Designing a minibinder against FabZ

The target was the 3-hydroxyacyl-[acyl-carrier-protein] dehydratase FabZ from Chryseobacterium.

Target sequence: MELKEENLINIHHFLPHRNPMLMADYILELTPEKVVTSFEITPDNIFVHNNQFVEAGLIEHSAQTSSSILGQSFFENPESNTKVIGFITNIKKIEVFRLPQVGDKIISKASLISQYENICNIFCETFLDDQLLIRTQISLFIQEIES

Starting binder sequence: DEIERLKKMLKIAKKSQKEQLKRFREGEGPVFNDAFILYLLNKLNGGGKFFDWTVEEQLEIIKEIKEEN

The two are predicted to dock like this:
């Protein structure tokens, strides 16, 4: 997959997470049903141990990537006073194949598999170049709350 | 040793979640939970599965926000 340099979008505009718990850098592609993100592993990342980005970090990165699919309507419409909660209800089929290291730039692809009521199911895979690092299926509960 | 690292990361994640909840209470965006917190609680409890959060559990978080005002 190639990065689109002129279309890099900082992901903090699509997620409520902030440092030191923000675990994605840029959105490279975004549609209502798909997102592609990038993230560079830096030495000061809280999930780095012995020069490796640990499994818990990959899982958090995958969840943040998946959540950003749903964030576009909430962050791009600031005139709405609707409050939103979004909770991960389940993470299934976690398969970790390899851990990236400091200096690696990882690319994640997440796509909406299904939606029923307030539950969205999202499939996410993360790559270093052409090498698959982690695969997950994440279920998100999303609810709007009128204030 | 690994447990000590996980506890440190959990402390950081809880602080970050609290800051996110504060912004949510002030109307500055949504609140999302961290997958890491769910993963860690499951791992420290001897493995198994991630929790399913029910609507009742999510409402409890909202009540906690209102009661801290």
């Amino acid at each position: 997959m190639e990065l689109k340099e002129e279309n890099l979008i900082n992901i903090h505009h699509f997620l409520p997470h902030r440092n030191p718990m923000l675990m994605a850098d840029y959105i490279l592609e975004l549609t209502p049903e798909k997102v592609v993100t990038s993230f560079e592993i830096t030495p000061d990342n809280i999930f780095v141990h012995n020069n490796q980005f640990v499994e818990a970090g990959l899982i958090e990165h995958s969840a943040q990537t998946s959540s950003s699919i749903l964030g576009q309507s909430f962050f791009e419409n600031p005139e709405s006073n609707t409050k939103v909660i979004g909770f991960i209800t389940n993470i299934k089929k976690i398969e970790v194949f390899r851990l990236p290291q400091v200096g690696d730039k990882i690319i994640s692809k997440a796509s909406l598999i299904s939606q029923y009521e307030n539950i969205c199911n999202i499939f996410c895979e993360t790559f270093l170049d052409d090498q698959l690092l982690i695969r997950t299926q994440i279920s998100l509960f999303i609810q709007e709350i009128e204030s | 040793d690994e447990i000590e690292r996980l506890k440190k990361m959990l402390k950081i994640a809880k602080k970050s979640q609290k800051e996110q909840l504060k912004r949510f209470r002030e109307g500055e965006g949504p609140v999302f939970n961290d997958a890491f917190i769910l993963y860690l609680l499951n791992k420290l409890n001897g493995g198994g599965k991630f929790f399913d959060w029910t609507v009742e559990e999510q409402l409890e978080i909202i009540k906690e926000i209102k009661e801290e005002n």

All structures and outcomes described here are computed predictions, and none has been checked by experiment.

The first design swapped the binder's alanine 13 to isoleucine, and predicted affinity fell. Ala13, in the first helix, had rested against the target's Met21. With isoleucine the binder could not be placed reliably, so there were no new contacts to read, though a branched side chain may have been too bulky there. The starting design remained the incumbent.

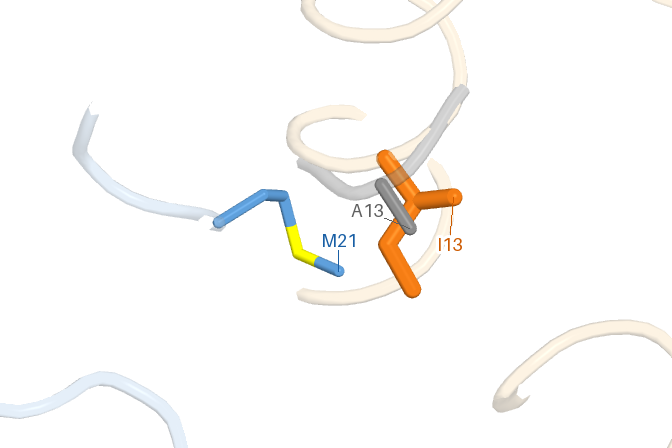
Alanine 13 to isoleucine beside the target's Met21, with the old side chain in gray, the new one in orange and the target in blue. Only one of the repeated predictions is pictured each time, with dashes for its possible hydrogen bonds; some don't hold up in repeat predictions, and the text doesn't count them.

Swapping glutamine 20 to asparagine, further along that helix, was predicted to weaken binding. Gln20 had lain against the target's Pro16, and the variant gave no dependable model of the complex. Asparagine keeps the amide but is a methylene shorter, so lost reach was a possible cause.

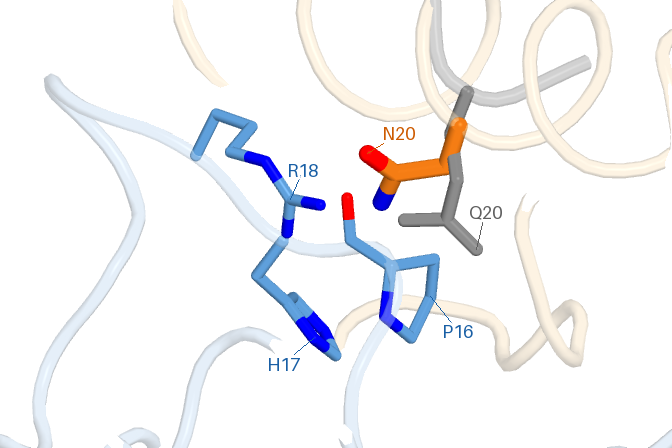
Glutamine 20 to asparagine, with the target's Pro16, His17 and Arg18.

Tryptophan 53 to valine, in the binder's strand, left predicted affinity about where it was. Trp53 had only grazed the target's Phe87 and Thr89, and Val53 made no lasting contact, while the binder's Ala35 settled against the target's Glu60. The indole seemed to contribute little, and the incumbent stayed.

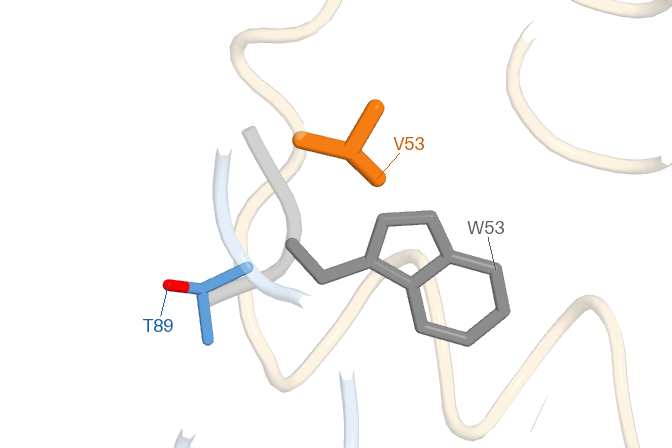
Tryptophan 53 to valine near the target's Thr89, with the old binder laid onto the new pose.

Aspartate 34 to serine, in the loop before the second helix, made no real difference to predicted binding. Asp34 had touched the target's Met21 while sitting near the like charge of its Glu60, whereas serine only brushed both. Elsewhere, the binder's Tyr39 gained a hydrogen bond to the target's Glu55, and its Ile65 met the target's Ile145. Relief of repulsion may have been offset by lost packing, and the swap was not kept.

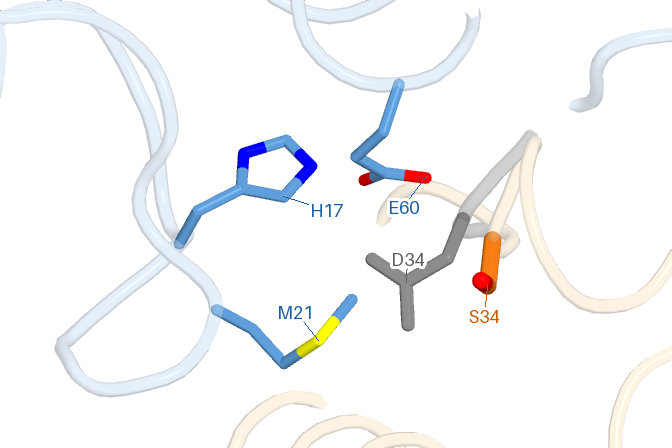
Aspartate 34 to serine, with the target's His17, Met21 and Glu60.

The design with glutamine 20 to tryptophan was a poorer predicted binder. Its placement was too uncertain to show what replaced the contact with the target's Pro16. Since a shorter and a much bulkier residue had both lost ground, glutamine's length and flexibility probably suited this spot.

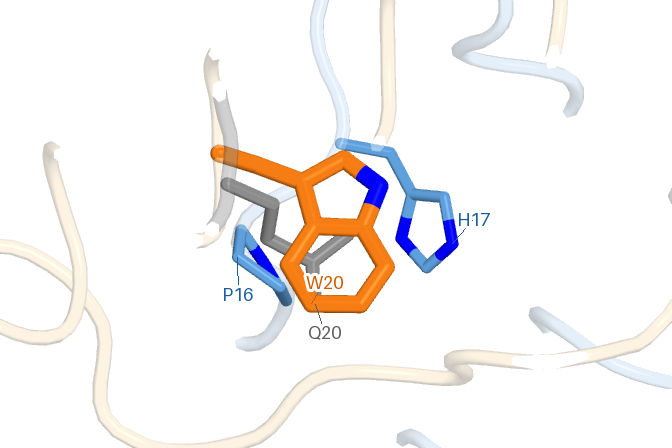
Glutamine 20 to tryptophan, with the target's Pro16 and His17.

Swapping phenylalanine 50 to aspartate, in the loop before the strand, was predicted to strengthen binding greatly. Phe50 had hardly reached the target's Asn90, whereas Asp50 lay against the target's Lys92 and hydrogen-bonded to the backbone of Lys93 and Ile94. A carboxylate suits backbone amides and a neighbouring lysine, which plausibly explained the gain. The binder's Tyr39 and Lys49 also engaged the target's Glu55, and its Ala35 met the target's Glu60. This design became the incumbent.

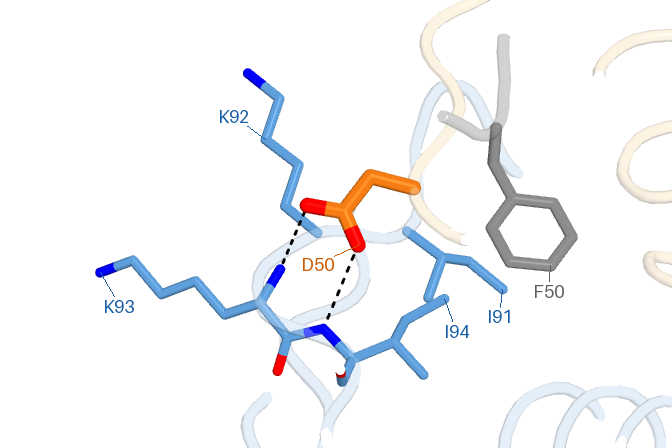
Phenylalanine 50 to aspartate beside the target's Ile91, Lys92, Lys93 and Ile94, with the old binder laid onto the new pose.

The next design combined phenylalanine 32 to tyrosine with valine 55 to tyrosine, and predicted affinity fell sharply. In the loop after the first helix, Tyr32 still touched the target's Pro16, His17, Ser67 and Gly86, but lost Leu15 and Phe74. In the third helix, Val55 had sat against the target's Phe87 and Phe141, and Tyr55 found no stable partner. The binder's Phe51 also lost packing, and its Asp52 lost a salt bridge to the target's Lys92. Both sites may have been too snug and nonpolar for tyrosine, but neither swap could be blamed alone.

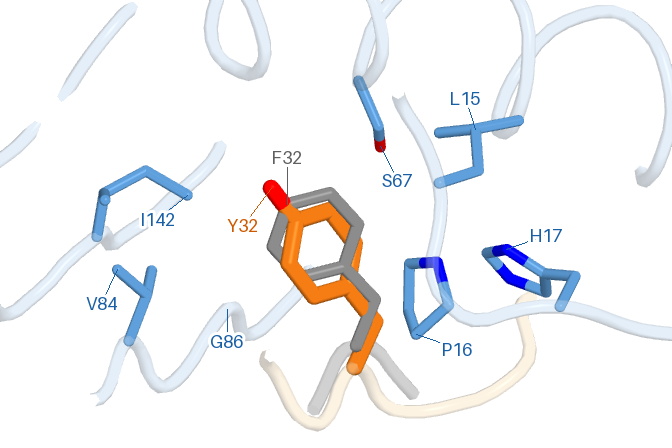
Phenylalanine 32 to tyrosine among target residues including Leu15, Pro16, His17, Ser67 and Gly86.

Phenylalanine 51 to valine, in the strand, gave a far poorer predicted binder. The ring had covered the target's Ile88, Asn90 and Ile91. Valine retained only the backbone hydrogen bond with Ile91, and the binder's Asp50 lost its bond to the target's Ile94. Strand pairing apparently needed the support of a larger side chain here.

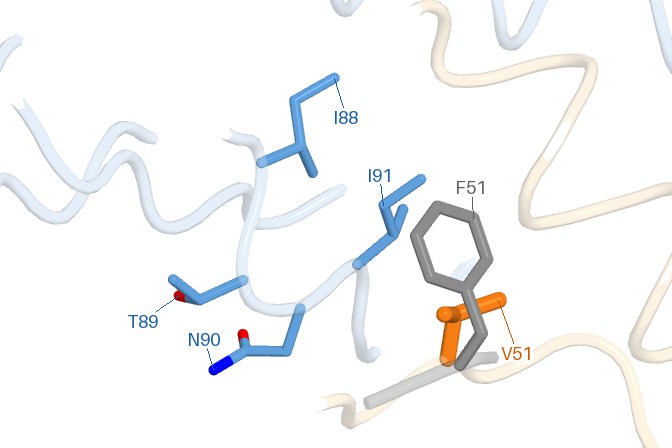
Phenylalanine 51 to valine, with the target's Ile88, Thr89, Asn90 and Ile91.

Alanine 13 to proline was predicted to weaken binding severely. Pro13 still touched the target's Met21, and the first helix even gained contacts, although the binder's Phe51 came away from the target's Ile88. These changes hardly explained so large a loss. Proline lacks the amide hydrogen that a helix relies on, so strain within the binder was a likelier cause.

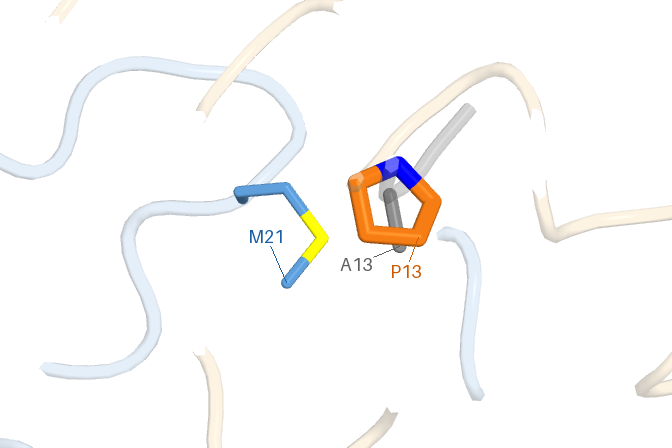
Alanine 13 to proline beside the target's Met21.

With isoleucine 12 to tyrosine, also in the first helix, predicted affinity fell. Tyr12 kept isoleucine's contacts with the target's Pro20 and Ile46 and added Met21, but a backbone hydrogen bond from the binder's Arg25 to the target's Lys83 disappeared. The larger ring may have shifted the helix at a cost further along.

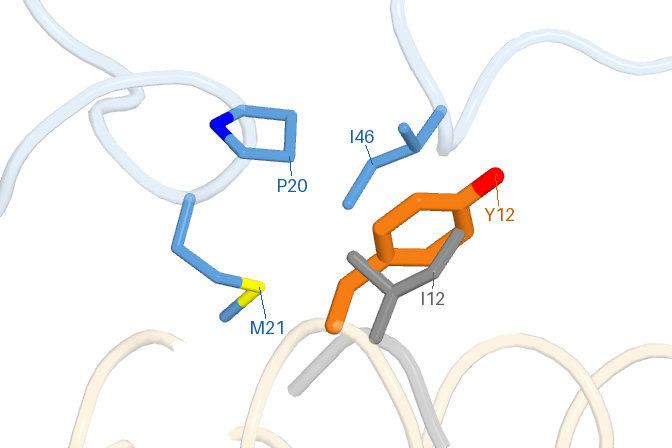
Isoleucine 12 to tyrosine, with the target's Pro20, Met21 and Ile46.

Swapping asparagine 33 to methionine, in the loop before the second helix, produced a far better predicted binder. Asn33 had touched the target's Phe87 and Ile88 and hydrogen-bonded to the backbone of Ile88 and Gly86. Met33 kept only the main-chain bond with Gly86. The binder's Asp34 also left the target's Met21, and its Phe51 left the target's Ile88 and Asn90, so the contacts did not explain the improvement. Perhaps a nonpolar side chain was less costly to bury than an amide. Met33 joined Asp50 in the new incumbent.

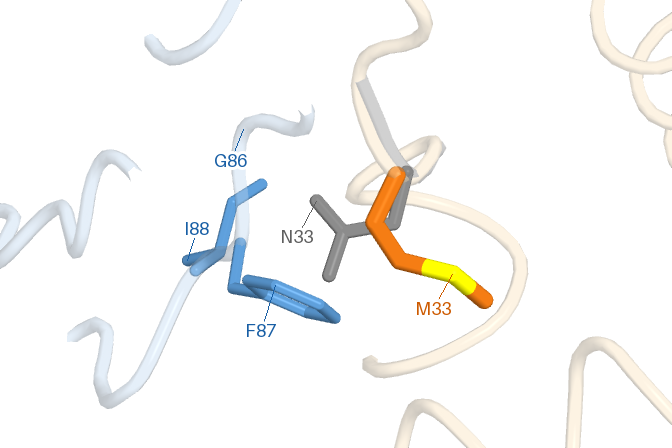
Asparagine 33 to methionine, with the target's Gly86, Phe87 and Ile88.

Tyrosine 39 to tryptophan, in the second helix, left predicted binding essentially unchanged. Both rings lay against the target's Ala56 and Ile59, but tryptophan gave up the hydrogen bond to its Glu55. The binder's Lys49 traded a salt bridge with that glutamate for a bond to the backbone of the target's Ile94. These exchanges may have balanced out, and tyrosine was retained.

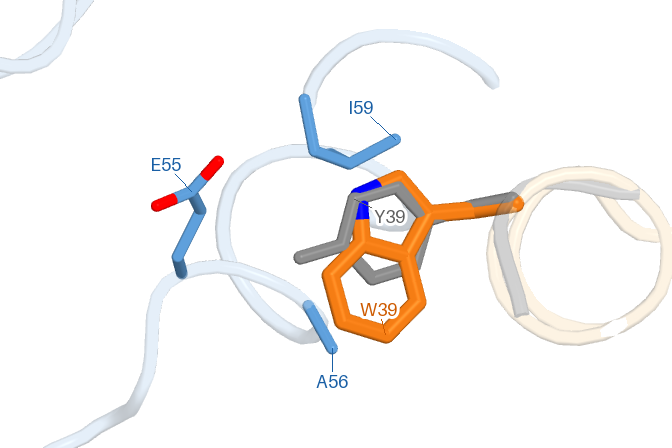
Tyrosine 39 to tryptophan, with the target's Glu55, Ala56 and Ile59.

When phenylalanine 36 to alanine was paired with aspartate 52 to serine, predicted affinity rose. In the second helix, Ala36 kept the contact with the target's Phe47 and the backbone hydrogen bond to its Glu60, and leaned on that glutamate in place of Ala56. In the strand, Ser52 touched the target's Asn90 as aspartate had. The binder's Arg23, Asp34 and Tyr39 gained packing with the target's Arg18, Met21 and Glu55, respectively, while its Arg25 and Lys49 lost polar contacts. A smaller residue may have let the helix settle differently, but the swaps were not separated, and both were carried forward.

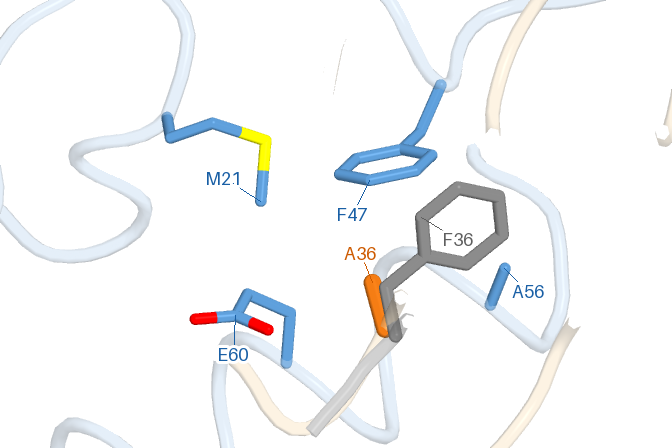
Phenylalanine 36 to alanine, with the target's Met21, Phe47, Ala56 and Glu60.

Tryptophan 53 to threonine gave a design with about the same predicted affinity as this incumbent. Either residue made a main-chain hydrogen bond with the target's Thr89, which requires no particular side chain. The swap was not adopted.

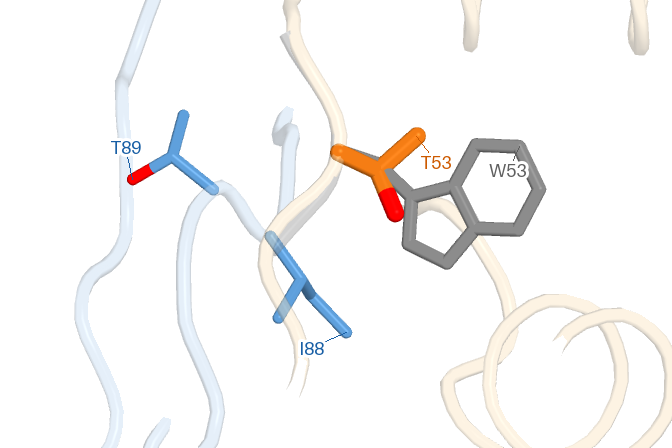
Tryptophan 53 to threonine, with the target's Ile88 and Thr89.

After swapping tryptophan 53 to asparagine, predicted binding again held level, and the incumbent stood. The backbone bond with the target's Thr89 persisted. Together with valine and threonine, this suggested that the side chain here mattered little.

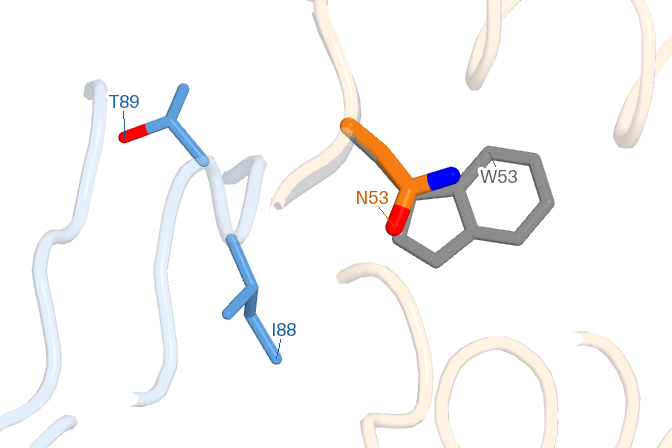
Tryptophan 53 to asparagine, with the target's Ile88 and Thr89.

Methionine 9 to isoleucine, in the first helix, had little effect on predicted affinity. Met9 had reached the target's Phe47 and Val54, while isoleucine reached only Phe47. The extra contact seemed dispensable, but methionine stayed.

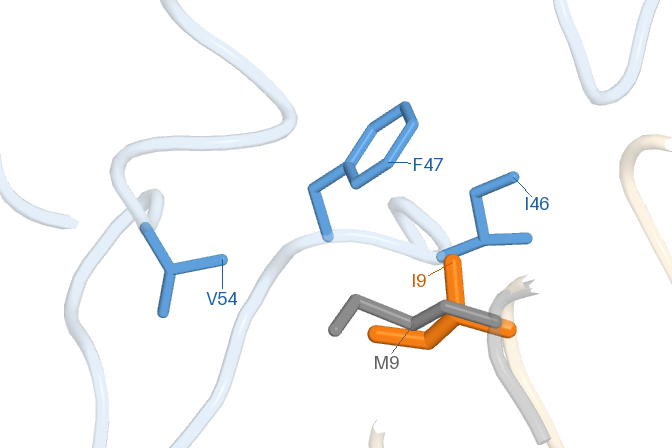
Methionine 9 to isoleucine, with the target's Ile46, Phe47 and Val54.

The best design overall carried phenylalanine 50 to aspartate, asparagine 33 to methionine, phenylalanine 36 to alanine and aspartate 52 to serine. It was a far better predicted binder than the start, with a confidently modelled interface.

Final binder sequence: DEIERLKKMLKIAKKSQKEQLKRFREGEGPVFMDAAILYLLNKLNGGGKDFSWTVEEQLEIIKEIKEEN

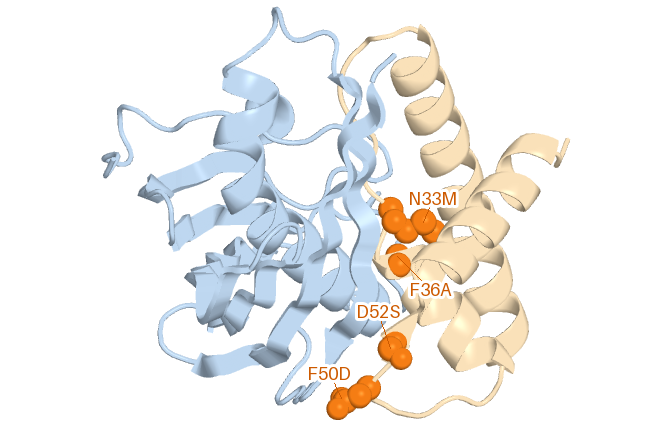
The whole final complex, with the target in pale blue, the binder in pale orange and the side chains that differ from the start as orange spheres.

Against this target, the predictions favored backbone pairing in two stretches: the binder's Val31 and Met33 along the target's Val84 to Gly86, and the binder's Phe51 and Trp53 along the target's Thr89 to Ile91. Around that framework they favored aspartate at binder position 50, facing the target's Lys92 to Ile94, methionine at 33 and a large hydrophobic ring at 51. In the first helix they preferred alanine at 13 against the target's Met21, isoleucine at 12 and glutamine at 20. Small residues at 36 and 52 were favored as a pair.

Binder position 53 was permissive, and 9, 34 and 39 each tolerated the one alternative tried. The predictions argued against proline or isoleucine at 13, tyrosine at 12, a shorter or bulkier residue at 20, valine at 51, and tyrosines together at 32 and 55, where phenylalanine and valine met nonpolar patches of the target.